Mutating a nanobody against small nuclear ribonucleoprotein E

The starting design is a nanobody that sits across a helix and the neighbouring strands of its target, fungal small nuclear ribonucleoprotein E.

Target sequence: MTGRGGGGGGGRRVLLPPINMIFKLLQTNSTVSIWLYEQIAIRIEGKIRGFDEFMNLVIDDAIEVGQVTKTNETETRRPLGRILLKGDNVSLIQSLSG

Starting nanobody: QVQLVESGGGLVRTGGSLRLSCAASGSDLDVLMTKWYRQAPGLQREWIATILRSGRTFYASSVEGRFTGSRENEETVYLYLNNLEPEDTAVYYCEVFTLSLIEDYWGQGTQVTVSS

Modelled complex:
Amino acid sequence: MTGRGGGGGGGRRVLLPPINMIFKLLQTNSTVSIWLYEQIAIRIEGKIRGFDEFMNLVIDDAIEVGQVTKTNETETRRPLGRILLKGDNVSLIQSLSG
Amino acid sequence: QVQLVESGGGLVRTGGSLRLSCAASGSDLDVLMTKWYRQAPGLQREWIATILRSGRTFYASSVEGRFTGSRENEETVYLYLNNLEPEDTAVYYCEVFTLSLIEDYWGQGTQVTVSS
Repeated sequence: MTGRGGGGGGGRRVLLPPINMIFKLLQTNSTVSIWLYEQIAIRIEGKIRGFDEFMNLVIDDAIEVGQVTKTNETETRRPLGRILLKGDNVSLIQSLSG
Repeated sequence: QVQLVESGGGLVRTGGSLRLSCAASGSDLDVLMTKWYRQAPGLQREWIATILRSGRTFYASSVEGRFTGSRENEETVYLYLNNLEPEDTAVYYCEVFTLSLIEDYWGQGTQVTVSS
């Protein structure tokens, strides 16, 4: 990894391993949206407090966010506190800061 | 209940080395990761290293290349401090996260003093 991003000198860009990206989200105290495998009706928002290489995640200030559907035109939000998400259920981690 | 003990601090001269340890004990520990911090007098606590369950490590730029973390087992990690400088003088703390955790755990710290 170059650490300078893709705008630097020659050579091909080395993609960061996923774990390095999760570490950066933890260190920057970023709020993330976590998409669940084969579950599109809800997402989890919160702050990553801990993780391992299998994407098991400890999420602080977690919120269950119900997605808009034909029968519910408003997203719903339910506080969950601190939770553990097993890596098998995590399909995507998205930073919401920005 | 989880108990954390940092140890291995002491007084060393500039250029010296120390090995710090973070030992966690408790029932059914399944340590996810361990973080090292330090706090010098009058300054805010500074993150310096993270060691994952697998032993993979991350370092703050202020210590990268000089400090090395390693995981001995589920209960114990080490932080090797090399080429110490007076600016490394601080109380060093570890913080442990477990898979069964309701809360974070912190030790009491271990003093490192580097003399010129």

Numbering runs sequentially along each chain, not by an antibody scheme, and residues are the nanobody's unless marked as the target's. In CDR1, L32 and M33 cover the target strand from G50 to D52, with M33 also reaching target L26. Framework W47 joins T50, R56 and F58 of CDR2 against the target helix bearing I19, N20, F23 and Q27. Also in CDR2, L52 rests on target F51 and E53, R53 forms a salt bridge with target D52, and S54 hydrogen-bonds to target E53. In CDR3, F97 lies against target R49, E95 and D104 pair with that arginine, and D104 also pairs with target R82.

All structures and effects described here come from computational prediction, not measurement.

Round 1. Problem: What does S54H do in CDR2? Solution: Predicted affinity is much higher, and this becomes the working design. Serine offers a hydrogen bond to target E53, whereas histidine makes a backbone hydrogen bond there and lies against target E53 and F54. G55 and R56 gain backbone hydrogen bonds to target E53 and L52 reaches target D52, although R56 leaves target I19. The ring probably helps seat CDR2 along this target loop.

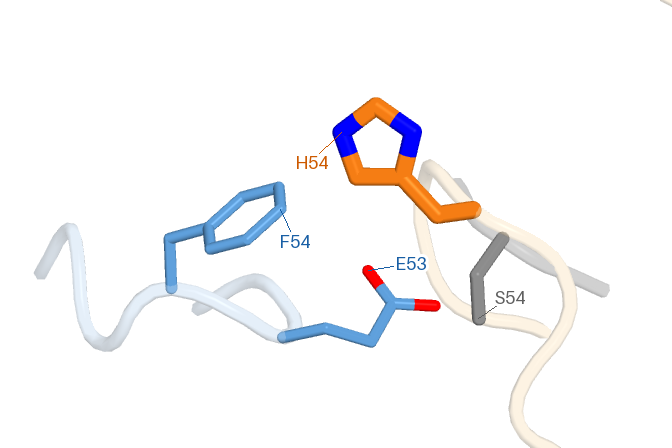
S54H beside target E53 and F54, with the old side chain gray, the new one orange and target residues blue. Only one of the repeated predictions is pictured each time, with dashes for its possible hydrogen bonds; the discussion ignores those that don't recur across predictions.

Round 2. Problem: How does L32Y fare in CDR1? Solution: It is predicted to be deleterious, so leucine stays. Tyrosine still touches target G50 and F51 but trades target D52 for V58. K35 gains a hydrogen bond to target Q27, while F97 loses target G50. The larger ring may disturb how CDR1 and CDR3 share the strand.

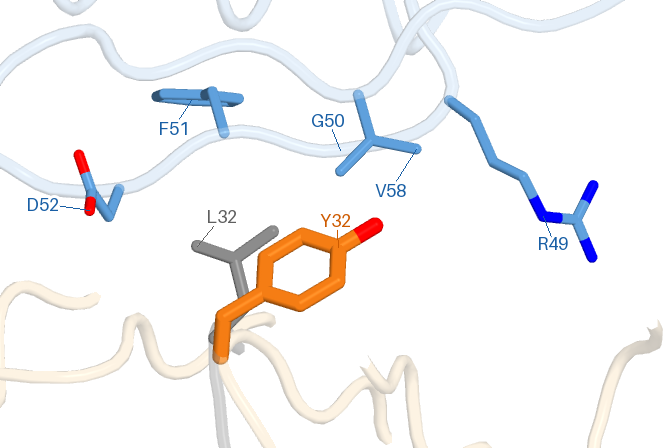
L32Y with target R49, G50, F51, D52 and V58.

Round 3. Problem: What happens when L32G, F58Y, F97A and I102P are combined? Solution: Predicted affinity is much lower, and the set is dropped. In the working design, L32 and F97 cover the target's strands, F58 meets target N20, F23 and F51, and I102 has no consistent partner. The variant cannot be placed reliably. Stripping nonpolar surface from positions 32 and 97 is a plausible cause, but no mutation is isolated.

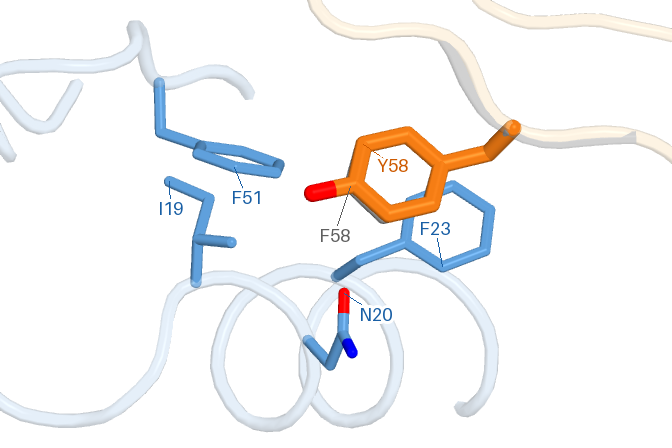
F58Y overlaid on the earlier pose, with target I19, N20, F23 and F51.

Round 4. Problem: What is the effect of L32R? Solution: Predicted affinity is lower, and L32 is retained. Arginine forms a salt bridge with target D52 but gives up leucine's contacts with target G50 and F51. M33 shifts from target G50 to F51, R53 gains a salt bridge to target E53, and L52 loses target D52 and E53. The new charge pairs apparently do not repay the lost fit of a medium-sized aliphatic side chain.

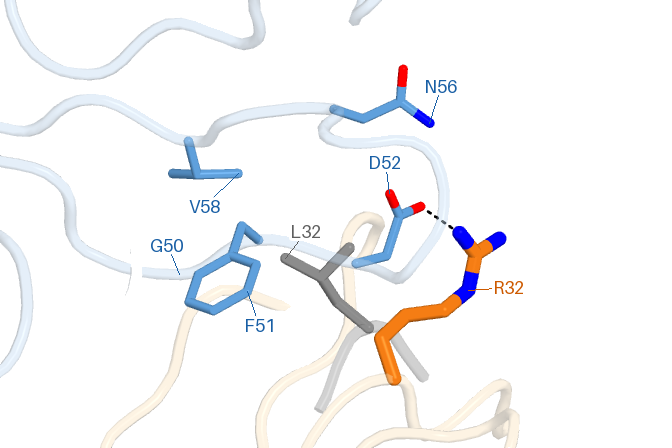
L32R with target G50, F51, D52, N56 and V58.

Round 5. Problem: How do G55Y, F97M, L99I and I102Y act together? Solution: They are predicted to be strongly deleterious and are discarded. Beforehand, G55 makes a backbone hydrogen bond to target E53 and F97 touches target R49, G50, V58 and R82, while L99 and I102 make little contact. No dependable arrangement emerges afterwards. Losing glycine's flexibility could strain CDR2, though the other mutations may matter as much.

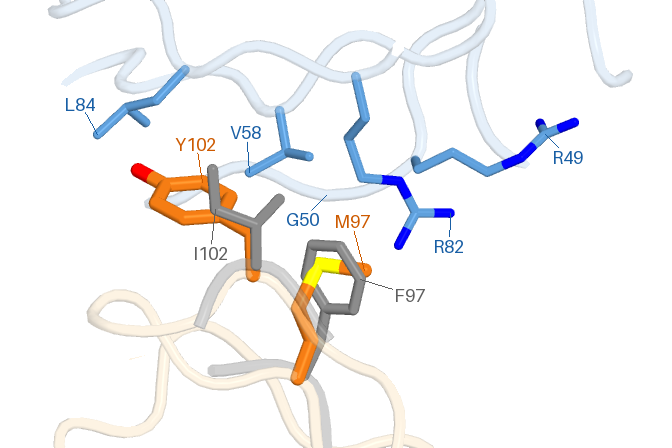
F97M and I102Y overlaid on the earlier pose, with target R49, V58, R82 and L84.

Round 6. Problem: What follows from R53H alone? Solution: Predicted affinity falls sharply, so arginine stays. R53 lies against target D52 and forms a salt bridge with it, while the variant's contacts are uncertain. Histidine is shorter and mostly uncharged at neutral pH, so it probably cannot sustain that pairing.

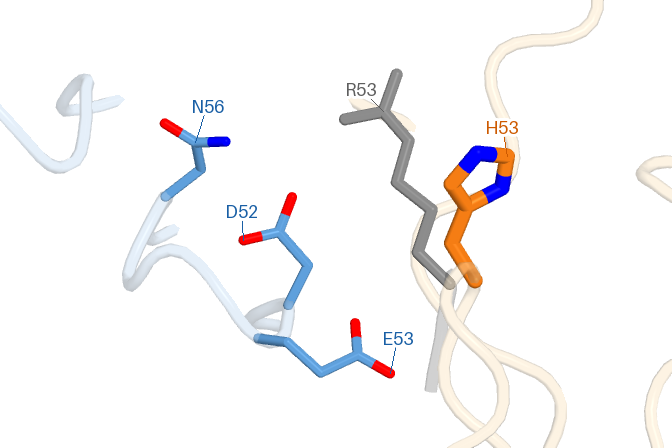
R53H overlaid on the earlier pose, with target D52, E53 and N56.

Round 7. Problem: How does the design respond to F97D? Solution: The mutation is predicted to be highly deleterious and is not kept. Phenylalanine covers target R49, G50, V58 and R82, and with aspartate the binding geometry is unresolved. An acid might seem suited to nearby arginines, but this spot appears to need nonpolar packing against their stems and the strand surface.

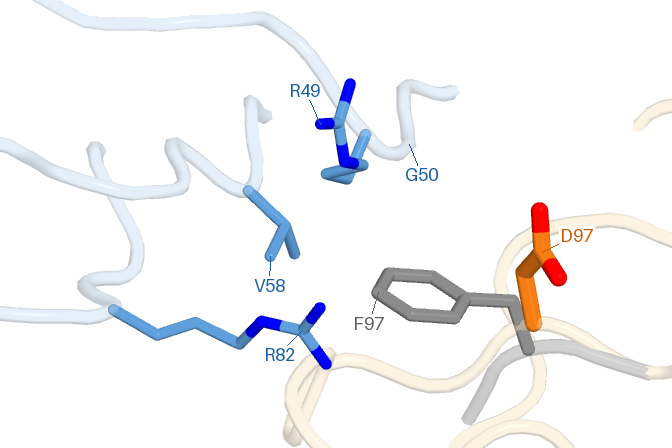
F97D overlaid on the earlier pose, with target R49, G50, V58 and R82.

Round 8. Problem: What comes of L32A, R53E, G55R and F97I? Solution: Predicted affinity is far lower, leaving the working design unchanged. The set alters the strand packing of L32 and F97, replaces the glycine bonded to target E53, and reverses the charge facing target D52. Repulsion from that aspartate is plausible, but without a trustworthy structure or separate tests the cause stays open.

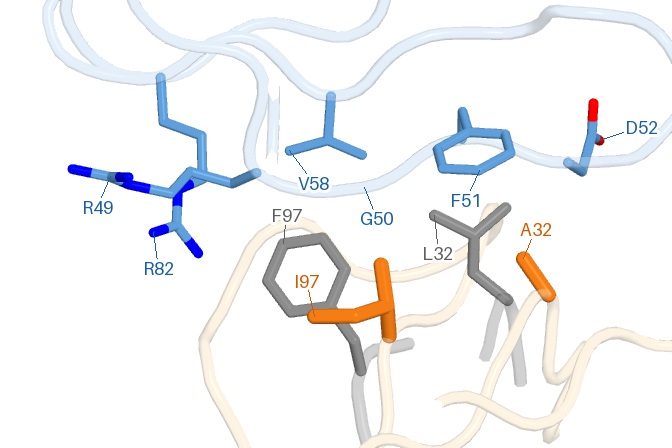
F97I and L32A with target R49, G50, F51, D52, V58 and R82.

Round 9. Problem: What does M33Y do in CDR1? Solution: It is predicted to be strongly deleterious, and methionine remains. M33 touches target L26 and G50, where helix meets strand. The tyrosine variant has no reliable placement, perhaps because a broad, rigid ring cannot fit where a flexible chain does.

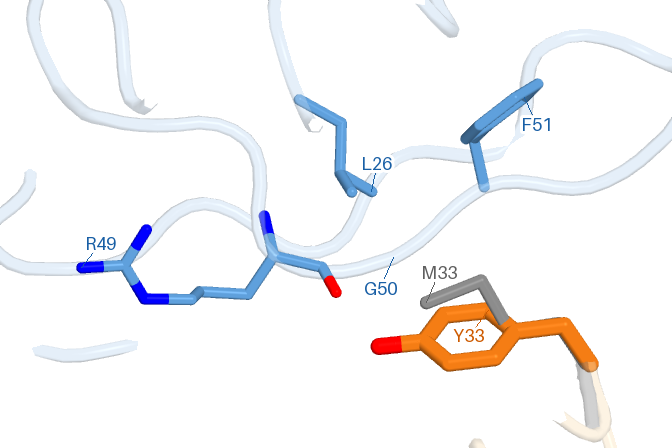
M33Y overlaid on the earlier pose, with target L26, R49, G50 and F51.

Round 10. Problem: How does L99E fare in CDR3? Solution: Predicted affinity is higher, and L99E joins S54H in the working design. Leucine only grazes target V58 and L84, whereas glutamate rests on target L84 and forms a salt bridge with target K86. That pairing seems to outweigh the nearby negative charge of target D52. Elsewhere, L32 trades target G50 for N56, M33 gains target F51, F58 gains target I19, and T50 loses target F23.

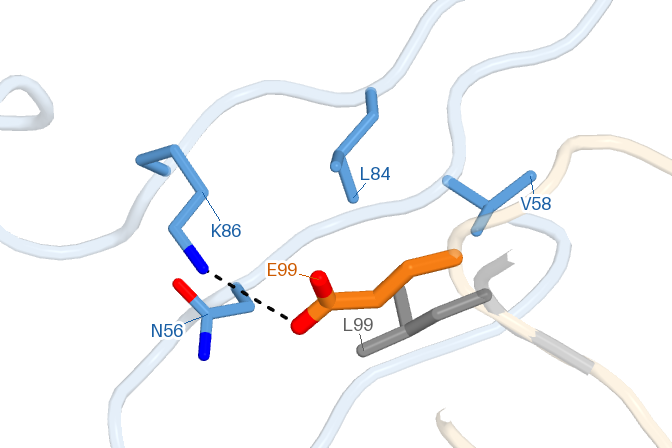
L99E with target N56, V58, L84 and K86.

Round 11. Problem: What is the joint effect of L32F, L52Q, F97L and L101Q? Solution: Predicted affinity is much lower, and none is adopted. In the working design, L32 meets target F51, D52 and N56, L52 spans target F51 to E53, F97 touches target R49, and L101 covers target V58 and R82 to L84. The new contacts cannot be established. Making positions 52 and 101 polar may weaken packing, but the effects are inseparable here.

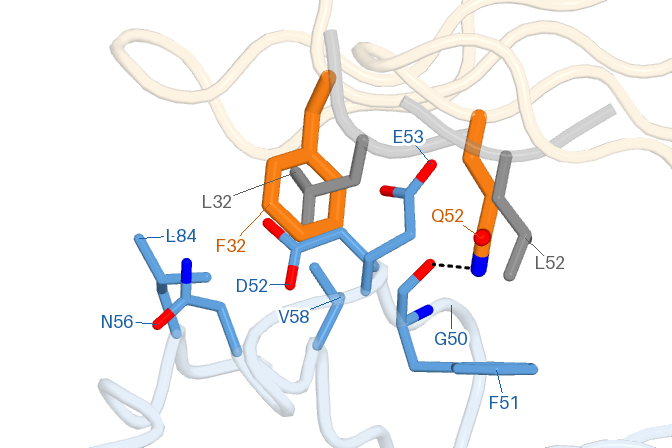
L32F and L52Q with target G50, F51, D52, E53 and N56.

Round 12. Problem: What happens with I102V? Solution: It is predicted to be neutral, and the working design keeps isoleucine. The backbone hydrogen bond from I102 to target R82 disappears, and valine finds no lasting contact. L52 meanwhile takes over from F58 against target I19. The contacts do not explain why the lost bond costs so little.

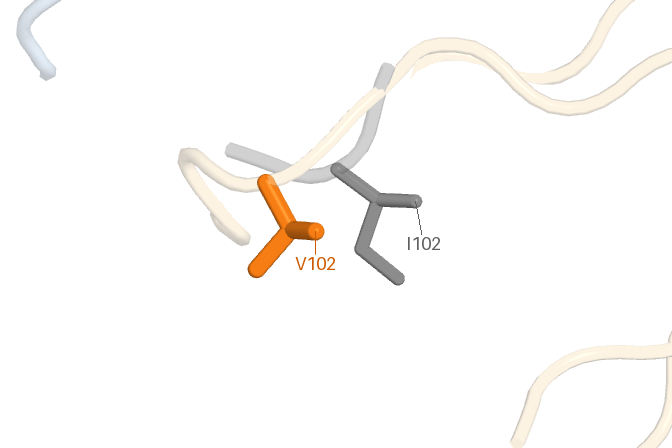
I102V, with no target residue near enough to draw.

Round 13. Problem: How does the design respond to L52H, R53H, G55H and Y59Q? Solution: The combination is predicted to be severely deleterious and is set aside. L52, R53 and G55 ordinarily hold the target stretch from F51 to E53, while Y59 has no regular partner. The variant's position is uncertain. R53H is damaging alone in round 6 and could be enough to account for this.

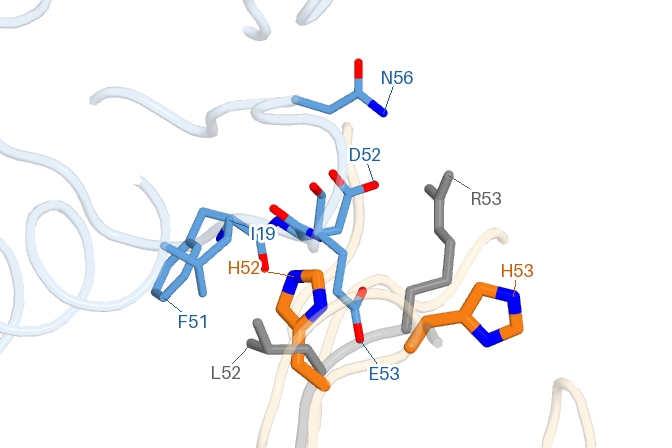
L52H and R53H overlaid on the earlier pose, with target I19, F51, D52 and E53.

Round 14. Problem: What is the effect of F97Q? Solution: Predicted affinity drops steeply, so the mutation is rejected. F97 now rests on target R49, and the glutamine variant yields no dependable complex. Since glutamine is uncharged, this and F97D together suggest that polarity itself suits the position poorly.

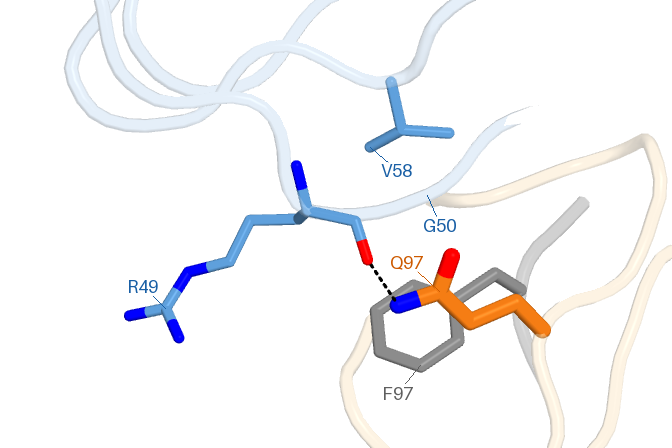
F97Q with target R49, G50 and V58.

Round 15. Problem: What do L52N, R53E, F58V and D104E do together? Solution: They give much lower predicted affinity and are not carried forward. The original residues supply packing on target F51 to E53, the salt bridge to target D52, cover for the helix, and pairing with target R49 and R82, respectively. With so much altered and no reliable new structure, no single mutation can be blamed.

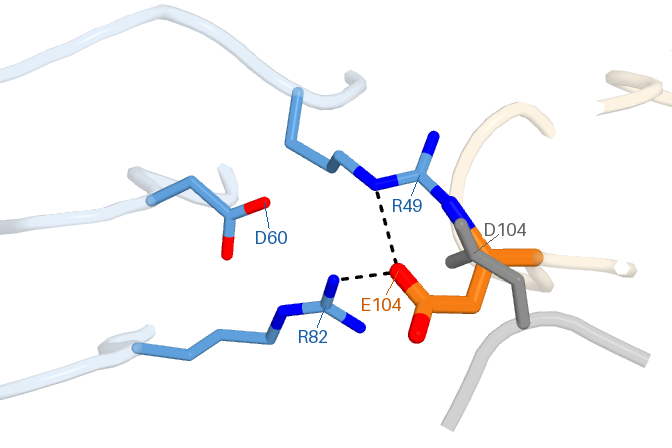
D104E with target R49, D60 and R82.

Round 16. Problem: What follows from F58A? Solution: Predicted affinity is far lower, and phenylalanine stays. Its ring lies against target I19, N20 and F23 on the helix. The variant's contacts are unresolved, but a methyl group is probably too small to cover this largely nonpolar surface.

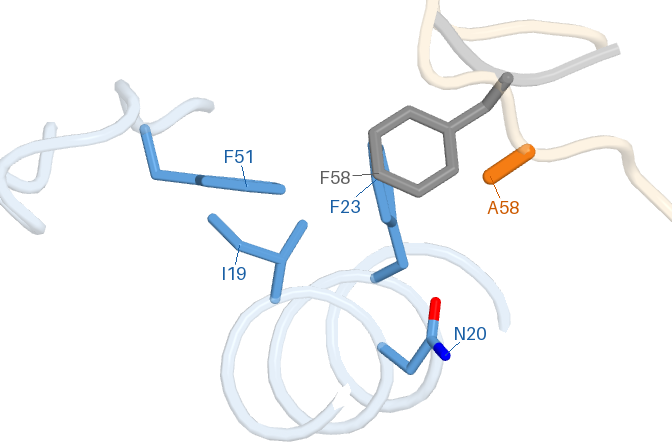
F58A with target I19, N20, F23 and F51.

Round 17. Problem: How do L32V, M33V, K35Q and F58I fare as a set? Solution: They are predicted to be strongly deleterious, so the working design stands. L32 and M33 pack around target F51, F58 covers the helix, and K35 only brushes target L26 and Q27. The variant cannot be positioned with confidence. Shorter, beta-branched side chains may fail to reach these surfaces, though none is tested alone.

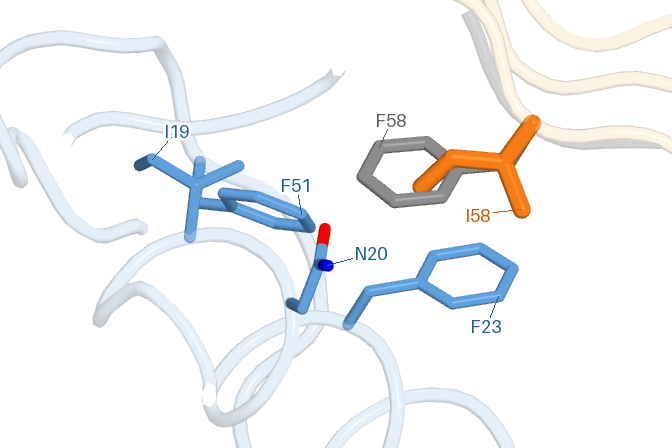
F58I overlaid on the earlier pose, with target I19, N20, F23 and F51.

Round 18. Problem: What comes of D28N, F97L, S100T and E103R? Solution: The set is predicted to be beneficial, and all four mutations enter the working design. Where F97 touches target R49, L97 reaches target R49, G50 and V58. Positions 28 and 100 have no persistent contact before or after, and position 103 still only skims target R82. L32 trades target N56 for G50, F58 gains target F51 as M33 loses it, L101 loses target I83, and K35 nears the like-charged target R49. Leucine's fit may contribute, but F97L also appears in the deleterious set of round 11, and the gain belongs to the group.

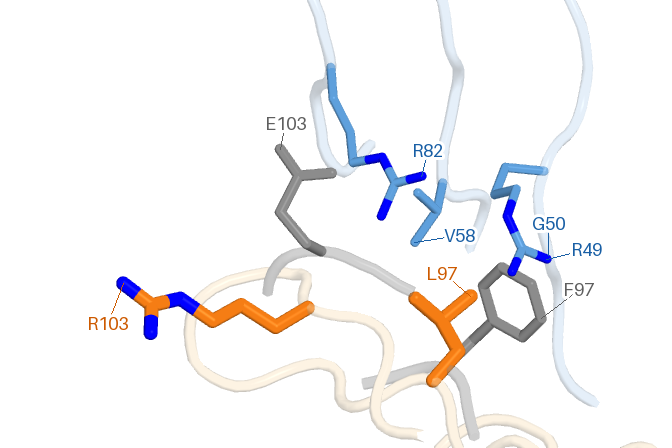
F97L and E103R with target R49, G50, V58 and R82.

Round 19. Problem: What does F58P do? Solution: Predicted affinity is much lower, and F58 is retained. The ring contacts target N20, F23 and F51, while the proline variant has no trustworthy placement. As with alanine, lost aromatic surface is a likely cause, and proline may also distort the backbone.

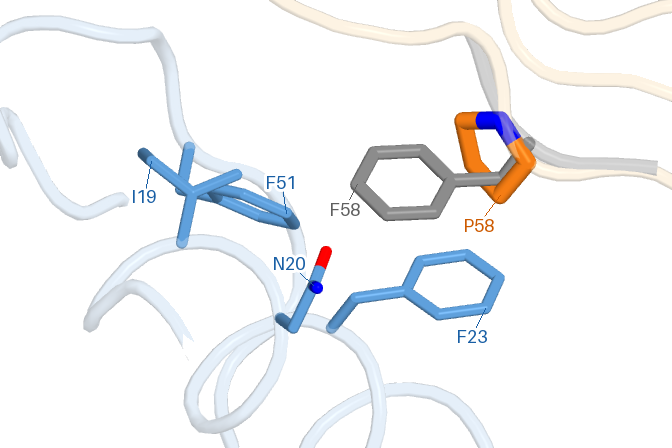
F58P overlaid on the earlier pose, with target I19, N20, F23 and F51.

The best design overall is that of round 18, carrying D28N, S54H, F97L, L99E, S100T and E103R. Its predicted affinity is much higher than the starting design's, and its interface is modelled with confidence.

Final nanobody: QVQLVESGGGLVRTGGSLRLSCAASGSNLDVLMTKWYRQAPGLQREWIATILRHGRTFYASSVEGRFTGSRENEETVYLYLNNLEPEDTAVYYCEVLTETLIRDYWGQGTQVTVSS

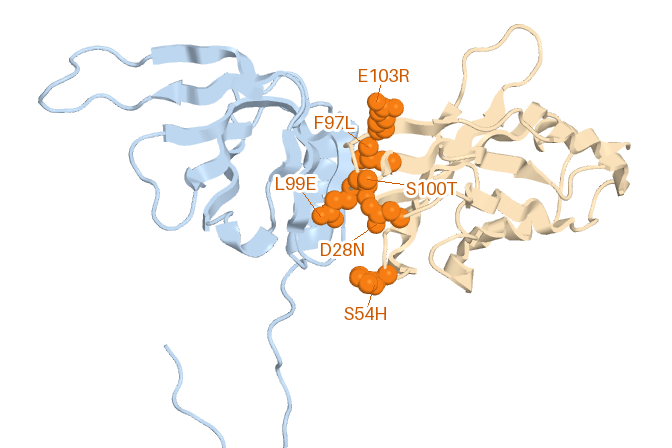
The whole final complex, with the target pale blue, the nanobody pale orange and side chains that differ from the start as orange spheres.

Against this target, the predictions favor a CDR2 that follows the acidic stretch closely. R53 pairs with target D52, H54 lies on target E53 and F54, L52 packs alongside, and positions 53 to 56 make backbone hydrogen bonds to target E53. Histidine at 54 gives the largest predicted gain from a single mutation.

They also favor nonpolar cover for the helix and strands: W47 and F58 around target F23, flexible M33 at target L26, leucine at 32 over target G50 and F51, and leucine or phenylalanine at 97 against target R49. Acidic CDR3 residues meet the surrounding basic side chains, with E95 and D104 at target R49, D104 at target R82, and E99 at target K86. In the final model I102 also covers target V58 and R82 to L84, although valine there is predicted to be neutral in an earlier design.

The predictions argue against polar residues at 97, alanine or proline at 58, tyrosine at 32 or 33, and histidine in place of R53. They favor a new salt bridge where it replaces a marginal contact, as at 99, and disfavor one that displaces established packing, as at 32.